# Substitutions in a minibinder against a Bacillaceae peroxiredoxin

Target peroxiredoxin: MYDLQLGDQVPNFKLPTISKETYSFEEQKNNHITAWHLIVFFRGSWCPYCIKTLKDIGNHMETFRKMDIRVAAIAAENQKTLKQMAEHESLSFPVLVDEFFTVLDAFGVFTHKTGAPYEDHGAHGEPAYFLINEEGKLMYQQKQTGPFGRPSPLDLSATAQLIKKHLKNLPEE

Starting 65-residue minibinder: MVKKDEEKRRYDENGNLTGLKLIKNGVLVSAYADDDDELEVILDDDYIIIEVKRGSIIIKVKVKR

In silico complex, binder last:
């Protein structure tokens, strides 16, 4: 049973990108010491609602950039299929390959081992959204057991803004 | 939450390493090779080194032992 709690140090990870480069979460934090991170888990390139979500995030990247929020997306799907989808949809943020569920499982993303009740596309994860601060600590998570009910990019950015504002106003101890 | 170390390997029908799941000292790693790539795990004194070779390009991922 995998269960990240608010305030926990999120584990470092290294995953291939769709370009077969290595994405290192540790290096992202080290190279962008003030940035927060939005990690988006999605079901796969076969899911039209996932594609819509990723495109919507792509259309709001300036909002995330202005808030110093870096975005990466992760799915348990093969590299070639994810690359084809990301290029067709002109996604501008890193898309990461986790076919072994290594990162999905550690983050507690809900997974279907043989298929899902709505469709059978084999083993896959369900949507999830993690907001991680500059220290690598978990500030927000939203995890789904199915494909419906996803937050919009505006929901995510407003949530991030509210959390940052709240933390700024805490008394110094 | 501390994750226990874990390693799983995937091989093709010819015995070539094509995939690696590695959890070591709380660091989560996946690595993959397709038909044209070579995937190799090398141990030295300080690191587990995961190499993916694609023609003349070598990508190295290091995880502290």
């Amino acid at each position: 049973m995998y269960d990240l709690q608010l305030g926990d140090q999120v584990p470092n990870f290294k995953l291939p990108t769709i370009s077969k480069e290595t994405y290192s979460f540790e290096e992202q934090k080290n190279n962008h010491i003030t940035a927060w991170h939005l990690i988006v888990f999605f079901r796969g390139s076969w899911c039209p609602y996932c594609i819509k979500t990723l495109k919507d995030i792509g259309n709001h990247m300036e909002t995330f950039r202005k808030m110093d929020i870096r975005v990466a997306a992760i799915a348990a799907e093969n590299q070639k299929t994810l690359k084809q989808m990301a290029e067709h949809e002109s996604l501008s943020f890193p898309v990461l390959v986790d076919e072994f569920f290594t990162v999905l499982d550690a983050f507690g993303v809900f997974t279907h081992k043989t298929g899902a009740p709505y469709e059978d596309h084999g083993a896959h994860g369900e949507p999830a959204y993690f907001l991680i601060n500059e220290e690598g600590k978990l500030m927000y998570q939203q995890k789904q057991t199915g494909p419906f009910g996803r937050p919009s990019p505006l929901d995510l950015s407003a949530t991030a803004q509210l959390i940052k504002k709240h933390l700024k106003n805490l008394p110094e101890e | 939450m501390v994750k226990k170390d874990e390693e799983k390997r995937r091989y093709d029908e010819n015995g070539n390493l094509t995939g690696l799941k590695l959890i070591k000292n709380g660091v989560l790693v996946s690595a993959y090779a397709d038909d044209d790539d070579e995937l190799e795990v090398i141990l030295d004194d300080d690191y587990i080194i995961i190499e993916v070779k694609r023609g003349s390009i070598i990508i190295k991922v290091k995880v502290k032992r």

The binder's third strand pairs with the target backbone at Asn12 and Lys14. Around this pairing, the target presents nonpolar side chains (Pro11, Phe13, Val103, Ala106), a loop spanning Asp98 to Phe101, and a strand carrying Lys20 to Thr22. All structures and outcomes described here are computed predictions, untested by experiment. Each design is made from the running best, initially the starting sequence.

## The central strands and the target's Phe100 loop

Design 1 makes Ser30Glu in the binder's third strand, where serine pairs with the backbone of target Lys14 and hydrogen-bonds to Asp98 and Thr102. Introduced into the running best, the substitution produces a large loss in predicted binding. No reliable complex emerges; a larger, charged side chain may be hard to accommodate beside target Asp98.

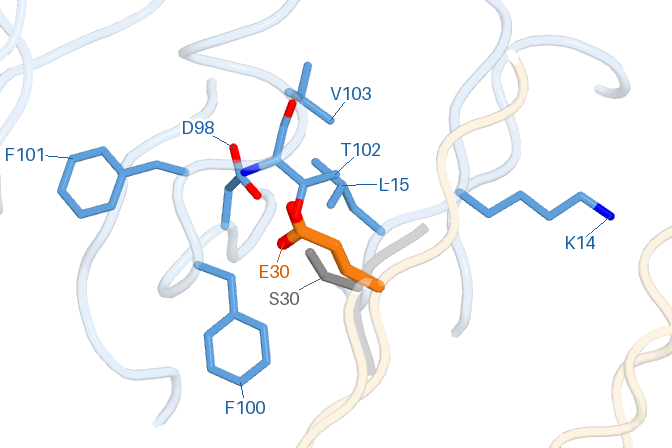
Ser30Glu overlaid on the earlier pose, with the old side chain gray, the new one orange, and target residues including Lys14, Asp98 and Thr102 blue. Throughout, dashed lines are the polar contacts of just the one model drawn; the text counts only contacts that most of the models share.

Design 2 combines Lys21Val and Ile59Gln. The second-strand lysine rests on target Phe100 and Thr102, while the sixth-strand isoleucine grazes target Lys20 and Thr22. The predicted binding outlook is strongly negative. The binder's placement becomes uncertain, and lost packing at either position could be responsible.

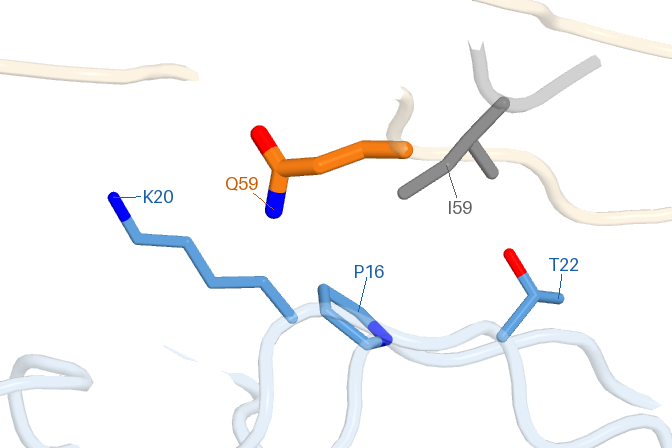
Ile59Gln overlaid on the earlier pose, near target Pro16, Lys20 and Thr22.

Design 3 pairs Arg10Glu with Leu22Gln. The first-strand arginine forms a salt bridge with target Glu99 and lies against Phe100; the second-strand leucine only brushes target Thr102. On assessment, the binder is predicted to underperform the running best by far. It has no dependable pose. Repulsion from target Glu99 is plausible, although the substitutions are not separated.

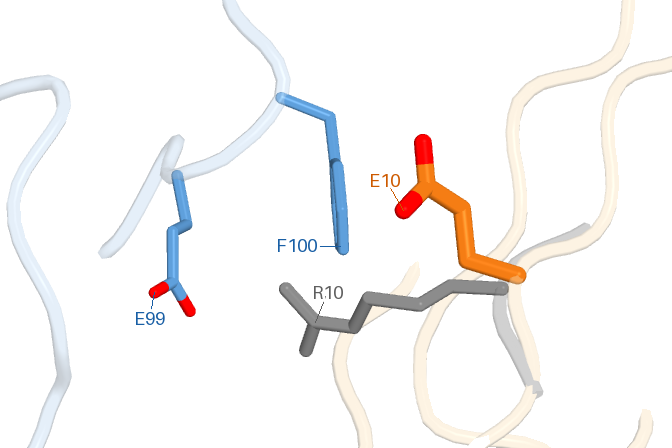
Arg10Glu beside target Glu99 and Phe100.

Design 4 replaces the same salt-bridging arginine alone, through Arg10Ile. The substitution spares predicted affinity, and the running best stays unchanged. Isoleucine keeps contact with target Phe100 but loses the bridge, and binder Arg54 stops packing against target Lys20. The bridge thus appears dispensable when nonpolar contact remains.

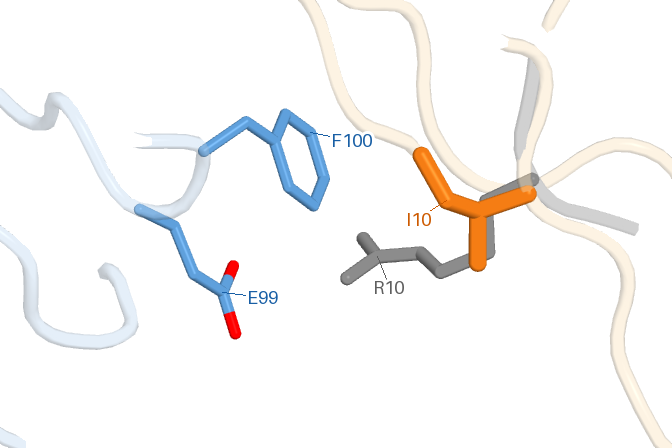
Arg10Ile beside target Glu99 and Phe100.

Design 5 joins Arg10Tyr to Gly19Lys, replacing that arginine and a second-strand glycine at the edge of target Phe100. Together they produce a large loss in modelled binding. The complex is poorly defined; added bulk or the loss of glycine's backbone freedom might explain it.

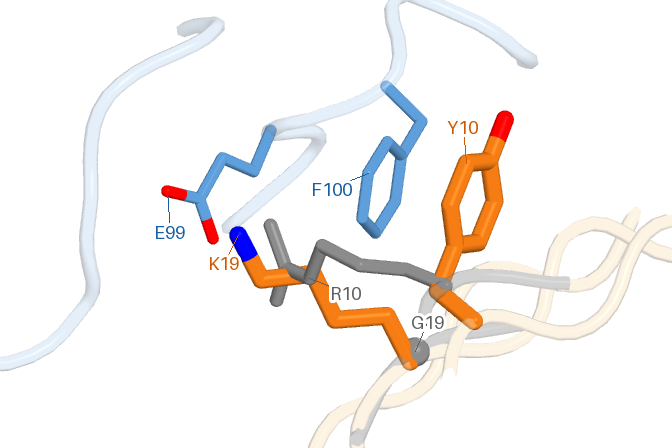
Arg10Tyr and Gly19Lys near target Glu99 and Phe100.

Design 6 makes Tyr32His in the third strand. Tyrosine lies against target Pro16, Val97, Glu99 and Phe100, hydrogen-bonding to the backbone of the latter two. The computed binding outlook is strongly negative. No trustworthy pose results, perhaps because the smaller, more polar ring reproduces neither tyrosine's packing nor its reach.

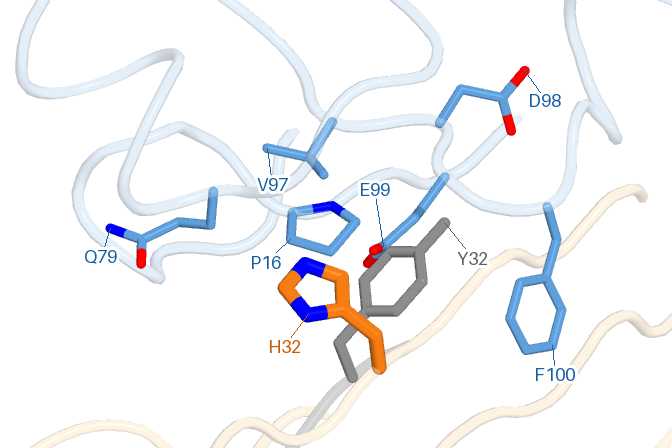
Tyr32His among target Pro16, Val97, Glu99 and Phe100.

Design 7 makes Leu22Phe, at the leucine that skims target Thr102. The binder is predicted to fall far short of the running best. Its pose is unresolved, and so marginal a contact does not explain the loss; the ring may disturb the binder's own fold.

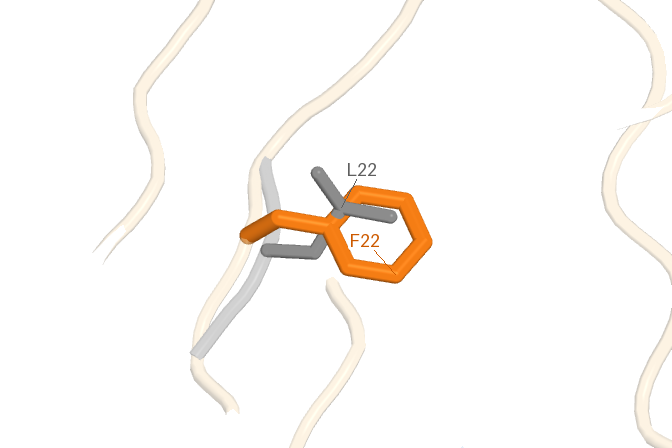
Leu22Phe, with no target residue close enough to be drawn.

## The binder's N-terminal loop and pairing strand

Design 8 makes Lys3Leu in a binder loop, where lysine leans on target Tyr2. The substitution greatly boosts predicted affinity and is carried forward. Leucine contacts target Pro11 instead, while binder Leu28 replaces binder Ile23 against target Thr102. A nonpolar side chain probably suits the proline's surface better than a charged one.

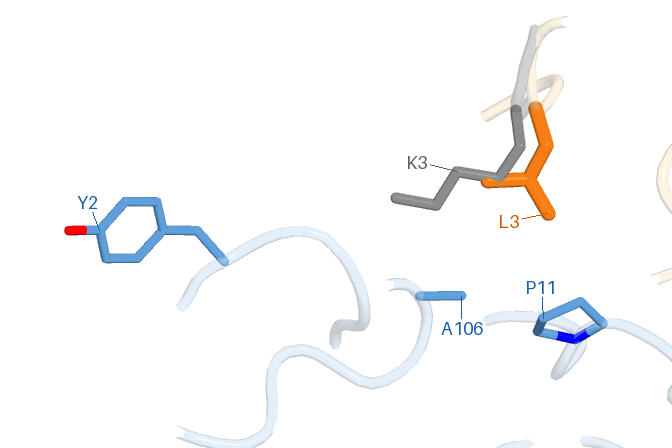
Lys3Leu near target Tyr2, Pro11 and Ala106.

Design 9 repeats Ser30Glu with binder Leu3 present. Here serine hydrogen-bonds to target Thr102 and pairs with the Lys14 backbone. Introduced into this running best, the substitution produces a large loss in expected binding. The binder cannot be placed reliably, again suggesting that glutamate is difficult to fit in this setting.

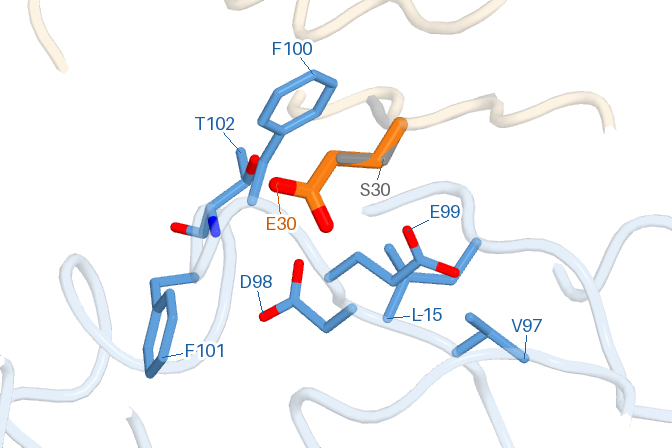
Ser30Glu overlaid on the earlier pose, near target Leu15, Asp98 and Thr102.

Design 10 makes Leu3Phe, replacing the leucine that rests on target Pro11. The predicted binding outlook is positive, and this becomes the running best. Phenylalanine reaches target Tyr2, Pro11 and Ala106, although binder Leu28 loses contact with target Thr102. The broader ring likely covers more of this nonpolar patch.

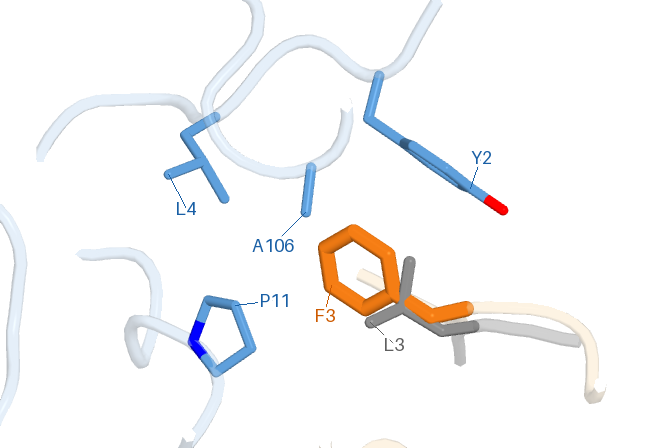
Leu3Phe near target Tyr2, Leu4, Pro11 and Ala106.

Design 11 combines Leu20Gln and Tyr32Leu. The second-strand leucine hardly meets target Phe100, whereas the tyrosine both packs against and hydrogen-bonds to that loop. When assessed, the binder substantially underperforms the running best in predicted binding. No dependable complex forms. Either the lost hydrogen bonds or a newly polar position in the binder's sheet could contribute.

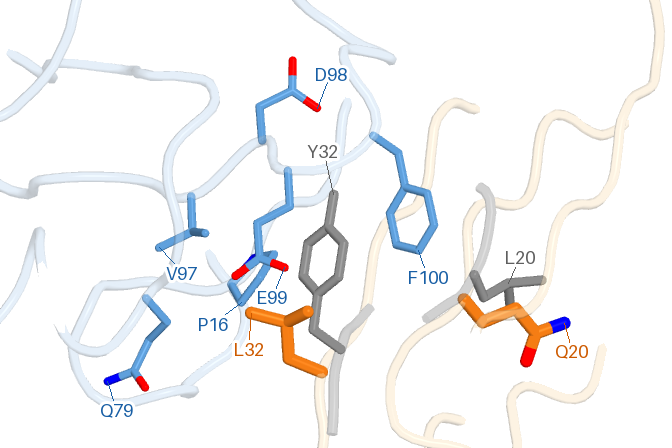
Tyr32Leu and Leu20Gln, with target Pro16, Val97, Glu99 and Phe100.

Design 12 makes Val29Gln, at a third-strand valine lying against target Lys14. The substitution severely compromises predicted affinity. Glutamine keeps that contact, but the backbone hydrogen bond from binder Lys62 to target Lys14 disappears. Valine, which favors strand geometry, may help hold these partners in alignment.

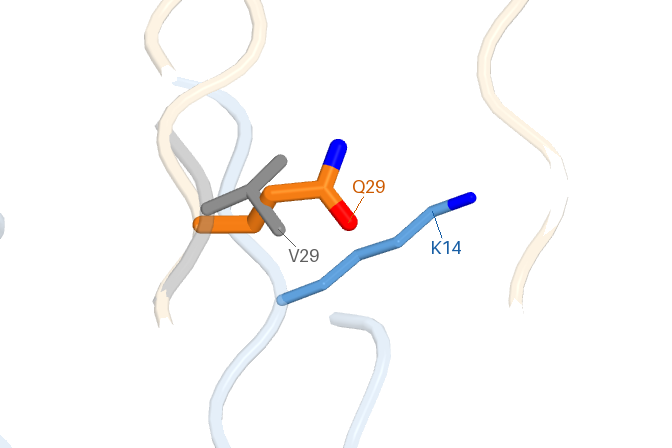
Val29Gln beside target Lys14.

Design 13 pairs Arg10His with Leu28Ser. The arginine contacts target Glu99 and Phe100; the third-strand leucine nestles among target Pro11, Phe13, Val103 and Ala106 while its backbone pairs with Asn12 and Lys14. The substitutions produce a large loss in computed binding. The pose is uncertain. Serine probably leaves the nonpolar pocket unfilled, though histidine may also contribute.

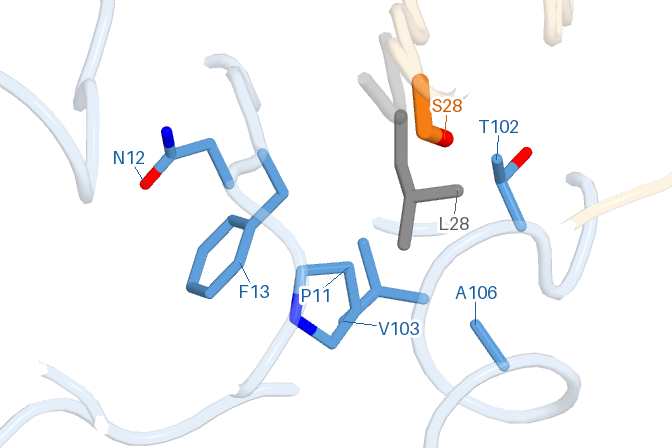
Leu28Ser overlaid on the earlier pose, among target Pro11, Phe13, Val103 and Ala106.

## The pairing strand and the target's Lys20–Thr22 edge

Design 14 combines Ser30Glu with Ile57Lys. The serine hydrogen-bonds to target Lys14 and Thr102, and the sixth-strand isoleucine has no consistent target contact. The modelled binding outlook is positive, and both substitutions are carried forward.

Binder Lys57 forms a salt bridge with target Glu21. Binder Glu30 keeps the strand pairing and the bond to target Thr102, packs against Leu15, Asp98, Phe100 and Thr102, and hydrogen-bonds to the target backbone at Glu99, Phe100 and Thr102. Binder Leu28 also regains target Thr102. These contacts may offset the like charge of nearby target Asp98. Since Ser30Glu alone fares badly in earlier backgrounds, its fit seems to depend on support from binder Lys57, Phe3 or both.

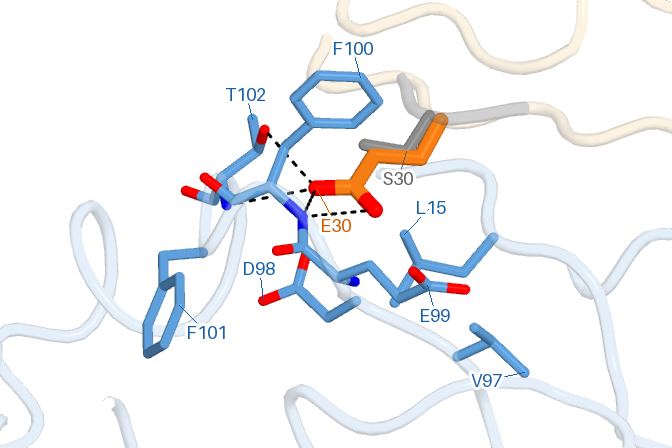
Ser30Glu beside target Leu15 and Val97 through Thr102.

Design 15 combines Tyr32Leu with Asp37Glu. The tyrosine spans target Pro16, Val97, Glu99 and Phe100, and the loop aspartate forms a salt bridge with target Lys20. The binder is predicted to outperform the running best and takes its place. Leucine gives up tyrosine's hydrogen bonds and contacts target Pro16, Gln79, Val97 and Glu99; glutamate keeps the bridge and adds packing against target Lys20. Binder Glu30 may now satisfy the loop backbone, making tyrosine unnecessary, but neither substitution can be credited alone.

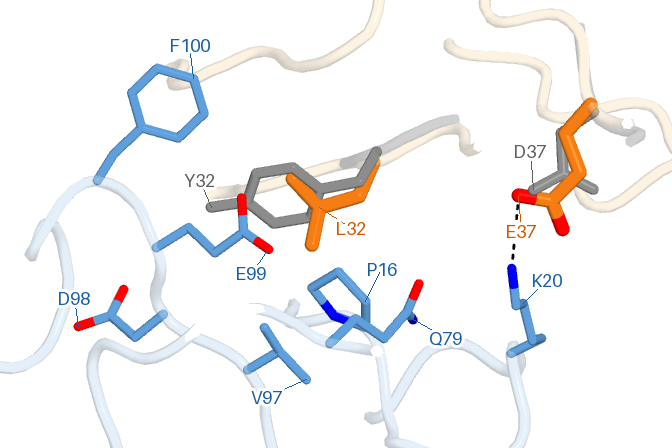
Tyr32Leu and Asp37Glu near target Pro16, Lys20, Gln79 and Val97.

Design 16 makes Glu30Ala and Ile59Val. The glutamate now hydrogen-bonds along the target backbone from Glu99 to Thr102, while the isoleucine lightly touches target Lys20, Glu21 and Thr22. The pair severely compromises expected affinity. No reliable pose remains. With binder Tyr32 already gone, alanine plausibly leaves the target loop without an anchor, although valine's effect is not isolated.

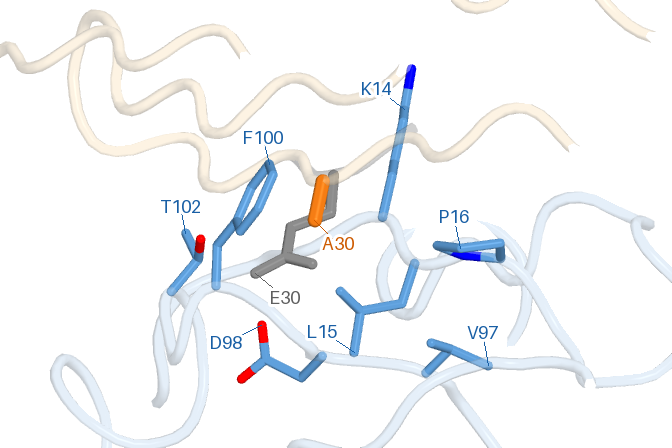
Glu30Ala near target Lys14, Asp98, Phe100 and Thr102.

Design 17 combines Leu20Tyr and Leu28Trp. The first leucine grazes target Phe100, and the second fills the pocket beside target Phe13 and Val103. Introduced into the running best, they produce a large loss in predicted binding. The complex is unresolved; tryptophan may be too large for the pocket, or tyrosine may disrupt the binder's sheet.

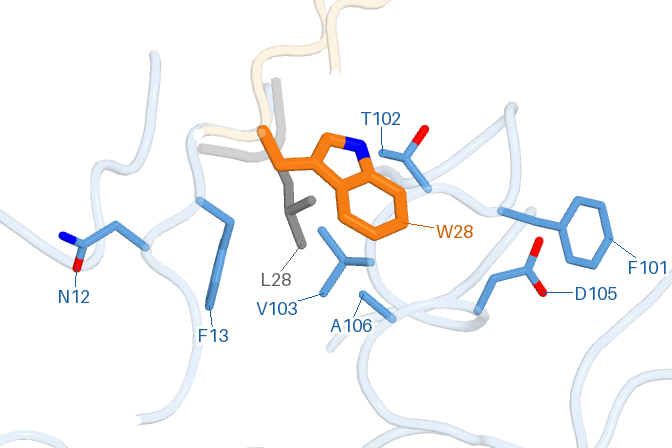
Leu28Trp overlaid on the earlier pose, near target Phe13, Val103 and Ala106.

## The whole interface

The overall best is design 15: MVFKDEEKRRYDENGNLTGLKLIKNGVLVEALADDDEELEVILDDDYIIIEVKRGSKIIKVKVKR

It differs from the start by Lys3Phe, Ser30Glu, Tyr32Leu, Asp37Glu and Ile57Lys. Its predicted binding is far better, and its interface is modelled with confidence.

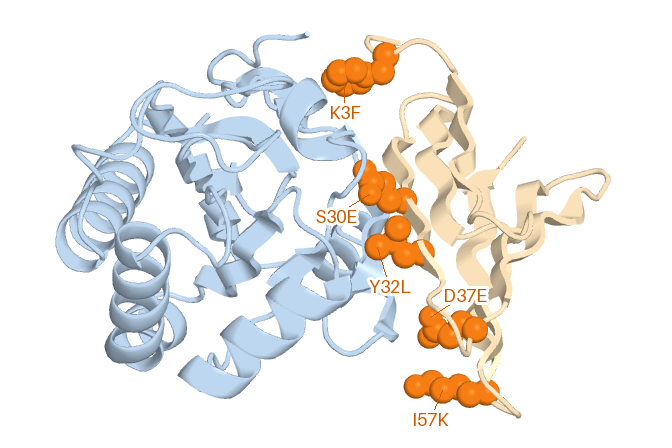
The final complex, with the target pale blue, the binder pale orange and side chains that differ from the start as orange spheres.

The predictions favor a binder strand paired with target Asn12 and Lys14, carrying leucine at binder position 28 for the nonpolar pocket and valine at 29. Binder position 3 prefers a hydrophobic side chain against target Pro11, with phenylalanine the best tried. Glutamate at binder position 30 can engage the target's Glu99–Thr102 backbone, but is favored only in designs that also carry Phe3 and Lys57. Binder position 32 needs packing against target Pro16 and Val97, from tyrosine or, alongside binder Glu30 and Glu37, leucine. At the edge, the favored design sets acidic residues at 34 and 37 against target Lys20, and lysine at 57 against target Glu21. Binder position 10 accepts arginine or isoleucine over target Phe100.

The predictions disfavor binder Gln29, His32 and Phe22. Less certainly, because the substitutions come in pairs, they also argue against a much smaller or larger residue at 28, alanine at 30, and changes to second-strand positions 19 to 21.